The target is a bacterial Cache 3/Cache 2 fusion domain-containing protein: MASLKSKTEKLGAAKIEGEDMVVGKSVPALYFGTKKMNNNYAVVDEVKNEVSSTATLFVKSGEDFVRVATNVQKDDGSRAIGTVLDPQGKAVAAIRSDKSYYGEANILGKPYVTGYEPIRDLSGKVIGIYYVGYAKTQ

The starting design is a 63-residue minibinder: QVIDSEEEREFKEEAREFLREAREVVGPEEARAFVRAHIESYFREEGKSYPDMEKFADEVLRQ

Structure prediction before any mutation:
């Protein structure tokens, strides 16, 4: 978590500016300063190299949160971009209540130990989610 | 008062459980960092001071 937040926050303030395509879907474009995060994997991969965690940046899109940058893999080995945070899960419930979630979560049908924290713009509005986690499967 | 003390005790137990679960999947350094992030988010969201957070984190991580 500290690694992910440090690497994004040093780029500047978080904001939504326009939209961008993620796996054929138009979603809000998340920026830190002048850097667009949608489809940009440099930060999440640096976090994995530094602390061996999976990492994701979500963007709020309507009532859902969409993975726009991630190193979490689907079964075919591709990045899980364009997938949504489980709308029935404890993590999204905490984020919608303006709180972080630390605990177990199933991600793409697999158990993880996880942390989710809100991404806020300068007005304090939740515009996305920071995620870090470690798979429990051996 | 009593409510605050009870909430802090409950969170401490939850943080220790989270540490134990994290230690099952990662090394001790990664698990400690992860639990610290959890404690930091709790203190930030409850509006508690950093000196109390550091004492709290030390107590949890010592276990």
């Amino acid at each position: 978590m500290a690694s992910l937040k440090s690497k994004t926050e040093k780029l500047g303030a978080a904001k939504i500016e326009g939209e961008d395509m993620v796996v054929g879907k138009s979603v809000p474009a998340l920026y830190f300063g002048t850097k667009k995060m949608n489809n940009n994997y440099a930060v999440v991969d640096e976090v994995k190299n530094e602390v061996s965690s999976t990492a994701t940046l979500f963007v709020k899109s309507g009532e859902d949160f969409v993975r726009v940058a991630t190193n979490v893999q689907k079964d075919d080995g591709s990045r899980a971009i364009g997938t949504v945070l489980d709308p029935q899960g404890k993590a999204v419930a905490a984020i919608r209540s303006d709180k972080s979630y630390y605990g177990e979560a199933n991600i793409l049908g697999k158990p993880y130990v996880t942390g989710y924290e809100p991404i806020r713009d300068l007005s304090g509005k939740v515009i996305g989610i920071y995620y870090v986690g470690y798979a429990k499967t051996q | 008062q009593v409510i605050d003390s009870e909430e802090e005790r409950e969170f401490k137990e939850e943080a220790r459980e989270f540490l134990r679960e994290a230690r099952e999947v990662v090394g001790p350094e990664e698990a400690r960092a992860f639990v610290r992030a959890h404690i930091e988010s709790y203190f930030r969201e409850e509006g508690k001071s950093y000196p109390d957070m550091e004492k709290f984190a030390d107590e949890v991580l010592r276990q």

The site is mostly a surface of target strands. The binder's second helix sets Phe34 against the target's Tyr102, Val113, Thr114, Gly115, Val132 and Tyr134, and binder residues Phe18, Glu21, Val25, Val26, Ala37 and His38 pack on or beside that patch. Farther along, the binder's Arg44, Glu45 and Glu46 meet the target's Glu117, Ser100 and Lys99. All structures and outcomes here are computed predictions about the interface, not measurements.

Each variant adds an edit to the incumbent, the best design so far.

How is binding affected by changing the binder's alanine 37 to valine? Very negatively, in the prediction. On the second helix, Ala37 rests against the target's Met1 and Tyr102, whereas valine keeps only Met1. A new hydrogen bond from binder Ser41 to target Glu117 does not compensate. A side chain that branches so near the backbone may fit poorly here.

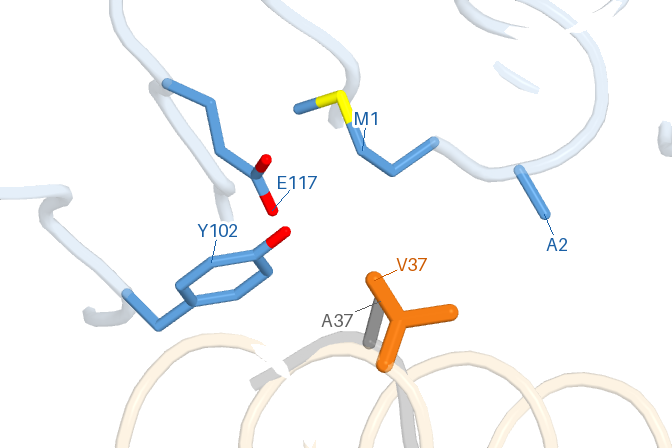
Alanine 37 to valine, with the old side chain gray, the new one orange, and target residues Met1, Ala2, Tyr102 and Glu117 blue. Dashes in these pictures mark polar contacts in a single prediction; the text goes by what most predictions agree on, which may be fewer bonds.

Is there any binding benefit from arginine 44 to tryptophan? None: it is predicted to be a serious liability. Arg44, on the binder's second helix, forms a salt bridge with target Glu117, despite the like charge of target Lys5 nearby. With tryptophan, the binder cannot be placed reliably on the target. Losing the charge pair and adding a bulky ring are both plausible causes.

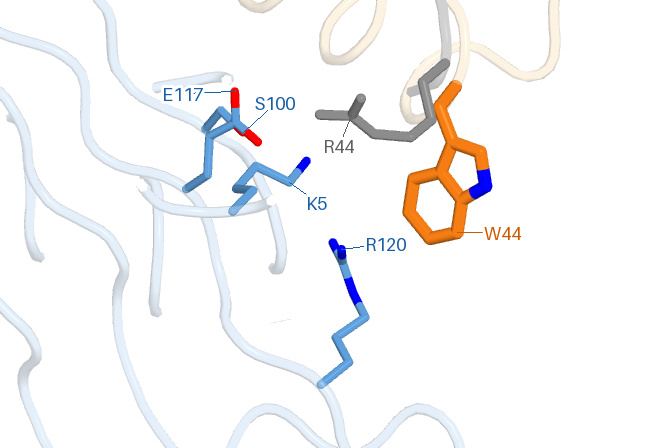
Arginine 44 to tryptophan, with the target's Lys5, Ser100, Glu117 and Arg120.

What is the verdict on glutamate 21 to leucine: tighter, looser or the same binding? Tighter, as modelled, and this variant becomes the incumbent. Glu21, on the first helix, holds a negative charge against the target's Glu104. Leucine still packs there and also reaches target Val113, so the gain probably reflects less repulsion and more hydrophobic contact.

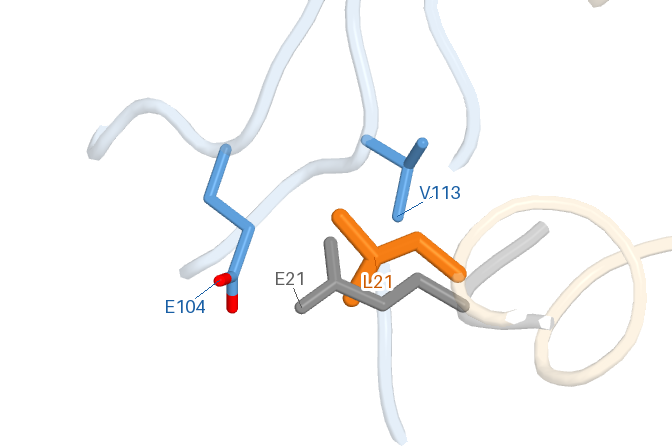
Glutamate 21 to leucine, beside the target's Glu104 and Val113.

Might the alanine 37 to glutamate variant be expected to bind more poorly? No, predicted binding is similar, and the incumbent stays. Glutamate preserves alanine's packing against target Met1 and Tyr102 and adds hydrogen bonds to the backbone of target Met1 and Ala2. These may only repay the cost of drawing a charged group partly out of water.

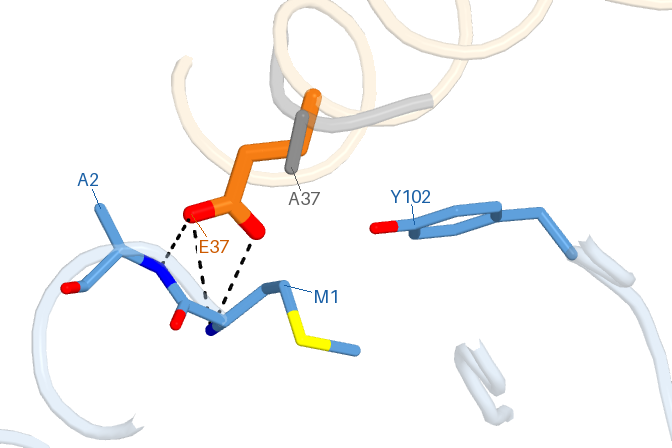
Alanine 37 to glutamate, with the target's Met1, Ala2 and Tyr102.

Is valine 35 to alanine harmful or helpful? Helpful, the prediction says, and the edit joins Leu21 in the incumbent. Neither residue at this second-helix position keeps in touch with the target, so contacts do not explain the gain. Alanine favors helices more than valine does and may steady the segment carrying the binder's Phe34.

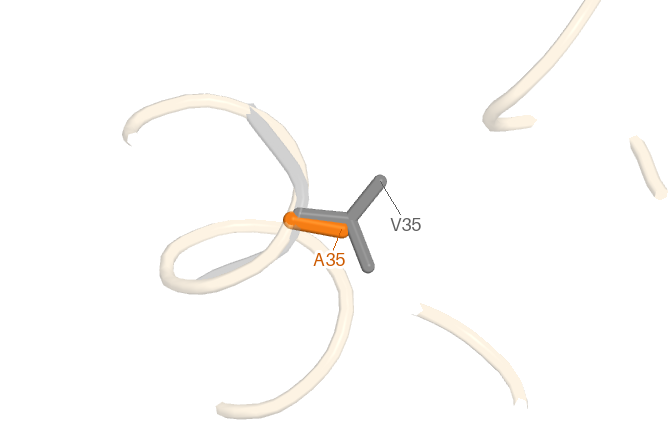
Valine 35 to alanine, with no target residue near enough to draw.

How does binding respond to alanine 37 to tryptophan? It is predicted to suffer badly. The ring retains alanine's target partners, Met1 and Tyr102, adds packing against Ala2 and Lys5, and makes hydrogen bonds to Tyr102 and Glu117. The richer contacts do not account for the loss, though so large a residue may keep the helix from seating well.

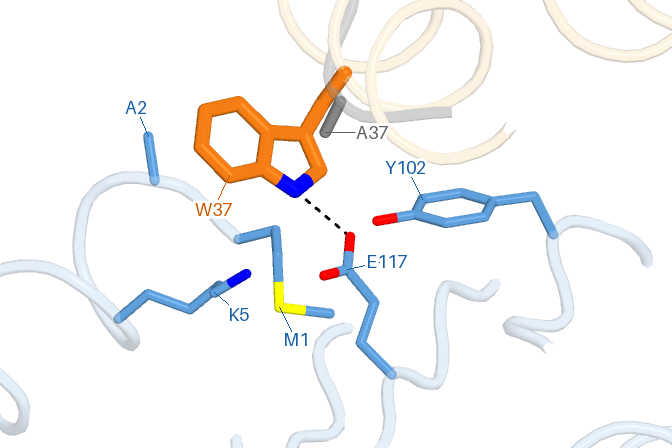
Alanine 37 to tryptophan, among the target's Met1, Ala2, Lys5, Tyr102 and Glu117.

Is there any benefit from alanine 37 to glutamate now that the incumbent carries Ala35? No benefit and no harm are predicted, and Ala37 stays. Glutamate again keeps the packing and bonds to the backbone of target Met1 and Ala2. Binder Glu24 also gains a salt bridge to target Lys136, with no evident net advantage.

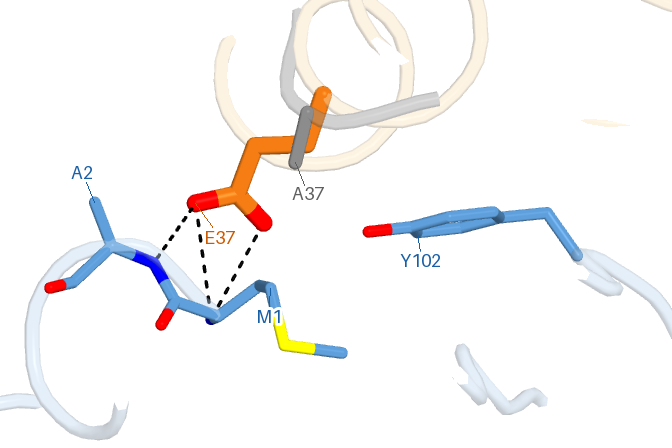
Alanine 37 to glutamate in the Ala35 binder, with the target's Met1, Ala2 and Tyr102.

Does serine 41 to alanine make binding tighter, looser or the same? About the same, as computed, so the edit is not kept. Both residues only graze the target's Ser100, Tyr102 and Glu117 from the second helix, which suggests that the serine hydroxyl contributes little.

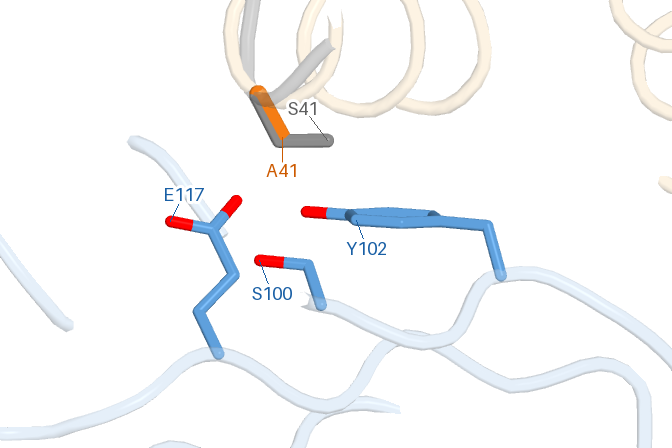
Serine 41 to alanine, with the target's Ser100, Tyr102 and Glu117.

Might glutamate 24 to aspartate weaken binding? No, binding is expected to be similar, and the incumbent is unchanged. Glu24, on the first helix, just brushes target Lys136, and the shorter aspartate makes no lasting contact. That glancing touch seems dispensable.

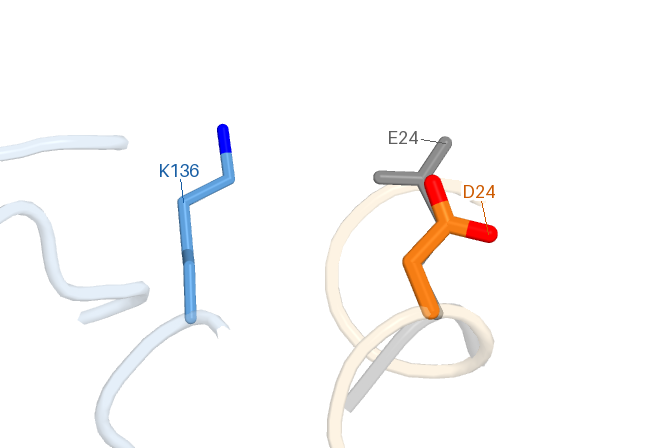
Glutamate 24 to aspartate, with the target's Lys136.

Is glutamate 30 to methionine harmful or helpful? Neither, apparently, and with predicted binding level the edit is set aside. Early in the second helix, Glu30 skims the target's Val51 and Tyr134. Methionine settles against Val51, while binder Ala37 loses its contact with target Met1. The gain and loss may cancel, or both may be unimportant.

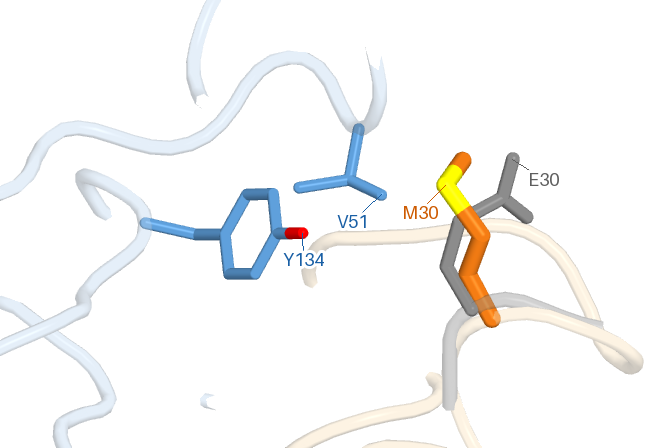
Glutamate 30 to methionine, near the target's Val51 and Tyr134.

How is binding affected by serine 41 to glutamate? Negatively, by a large predicted margin. Where serine hardly meets the target, glutamate forms a salt bridge with target Lys5 but presses against the negative Glu117. Binder Arg44 also ends up near the positive target Arg120, and binder Glu45 stops packing on target Ser100. Since alanine is tolerated here, the added charge and length are likelier culprits than the missing hydroxyl.

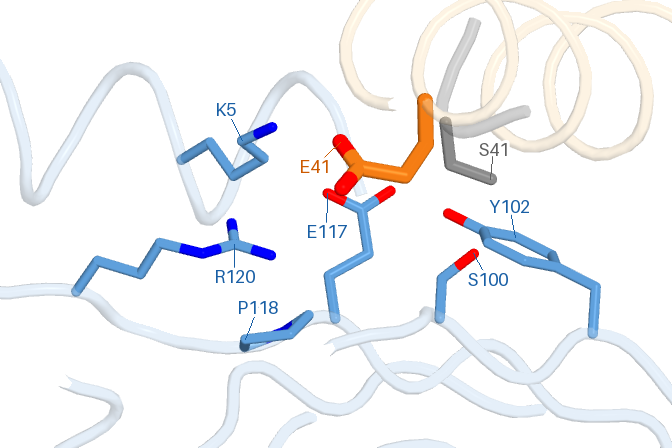
Serine 41 to glutamate, with target residues including Lys5, Ser100, Glu117 and Arg120.

Does binding gain anything from glutamate 30 to aspartate? No gain and no harm are predicted, so Glu30 remains. Aspartate keeps the charge and the same faint contact with target Val51 and Tyr134. Taken with the methionine variant, this suggests a permissive position at the rim.

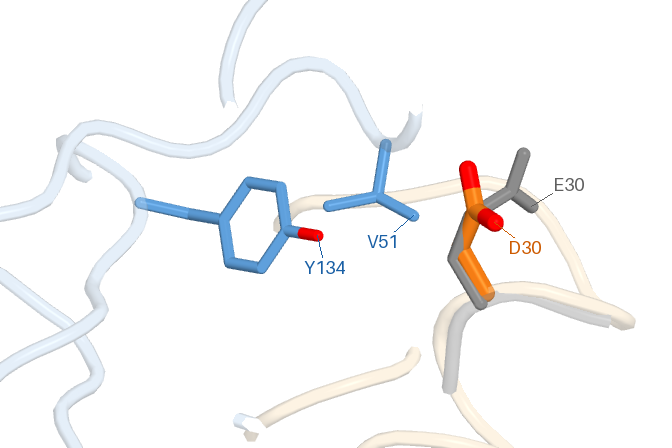
Glutamate 30 to aspartate, near the target's Val51 and Tyr134.

What is the verdict on phenylalanine 34 to tyrosine: tighter, looser or the same? Far looser, by prediction. Phe34 lies at the heart of the interface, on target Val113, Gly115, Val132 and their neighbors, and the tyrosine variant has no dependable bound arrangement. Tyrosine adds only a hydroxyl, so this largely nonpolar patch probably lacks the room or a hydrogen-bond partner for it.

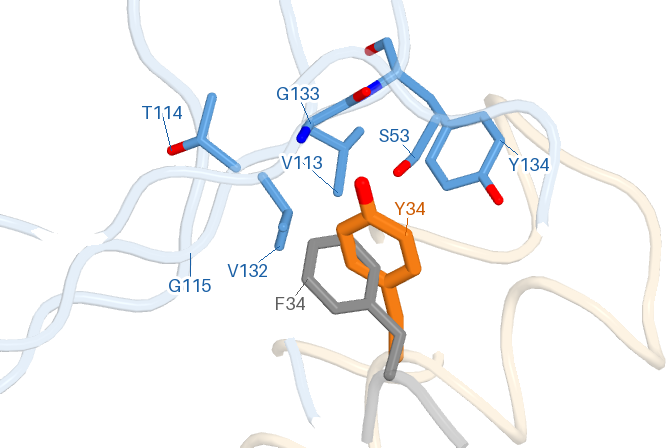
Phenylalanine 34 to tyrosine, with target residues including Ser53, Val113, Gly115, Val132 and Tyr134.

Might the proline 51 to alanine variant be expected to bind more poorly? No, it is predicted to bind better, and it becomes the incumbent. Position 51 is on the third helix, and neither residue has a stable target contact to explain the result. Proline restricts the backbone and lacks an amide hydrogen, so alanine may help the binder's own fold.

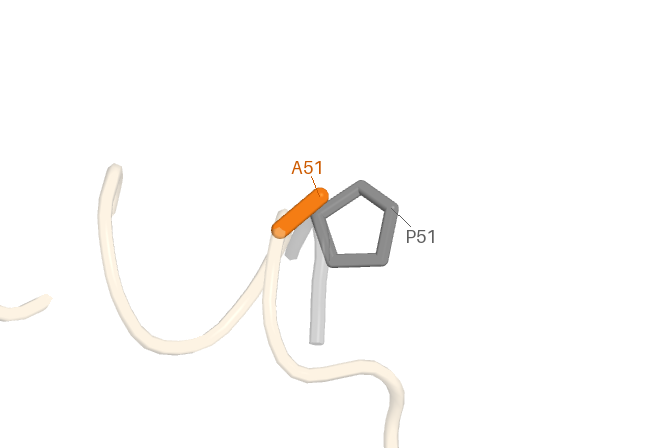
Proline 51 to alanine, with no target residue close enough to show.

Is glutamate 45 to arginine harmful or helpful? Harmful, according to the prediction. Near the end of the second helix, Glu45 lies against target Lys99 and Ser100 and hydrogen-bonds to the side chain and backbone of Ser100. Arginine merely brushes target Asp98 and Lys99. Binder Ser41 picks up a hydrogen bond to Ser100, but binder Glu46 loses its salt bridge to Lys99. Reversing the charge seems to disturb the hold on this target loop.

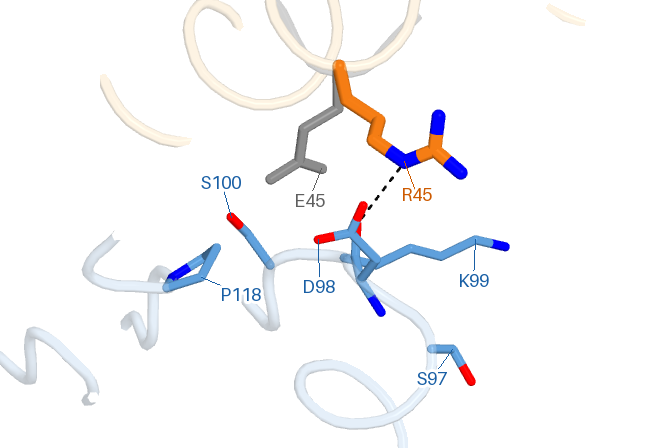
Glutamate 45 to arginine, with target residues including Asp98, Lys99 and Ser100.

How does glutamate 46 to aspartate affect binding? Very negatively, as modelled. Glu46 reaches from the second helix to form a salt bridge with target Lys99, while aspartate holds no contact. Binder Glu45 also loses its packing on Lys99 and its hydrogen bonds to target Ser100, although binder Ser41 now meets target Glu117. The charge is unchanged, so reach appears to matter.

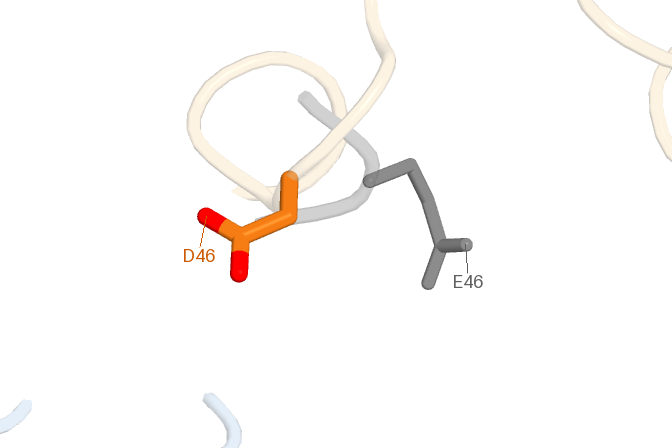
Glutamate 46 to aspartate, with the old binder laid onto the new pose and no target residue near enough to draw.

The best design overall carries glutamate 21 to leucine, valine 35 to alanine and proline 51 to alanine. Its interface is confidently modelled, and it is predicted to bind far better than the starting design.

Its sequence is: QVIDSEEEREFKEEAREFLRLAREVVGPEEARAFARAHIESYFREEGKSYADMEKFADEVLRQ

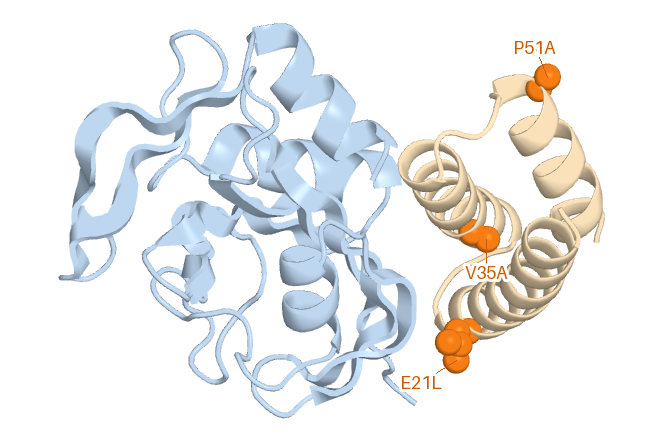
The final complex, with the target pale blue, the binder pale orange, and the side chains that differ from the start as orange spheres.

What, then, does this target want from a binder? The predictions favor a hydrophobic face over the target's Tyr102, Val113, Val132 and Tyr134, centered on phenylalanine at binder position 34, with leucine at 21 beside target Glu104. The binder's Phe18, Val25, Val26 and His38 complete that face, though no edit tests them. They also favor long charged side chains at the edge: binder Arg44 for target Glu117, and binder Glu45 and Glu46 for the target loop holding Lys99 and Ser100.

Small residues suit binder positions 37 and 41, although 37 also accepts a flexible glutamate, and positions 24 and 30 tolerate the edits tried. Away from the target, alanine is favored at 35 and 51, perhaps for the sake of the fold. The predictions argue against tyrosine at 34, valine or tryptophan at 37, glutamate facing a target acid from 21 or 41, tryptophan at 44, a reversed charge at 45 and a shortened acid at 46.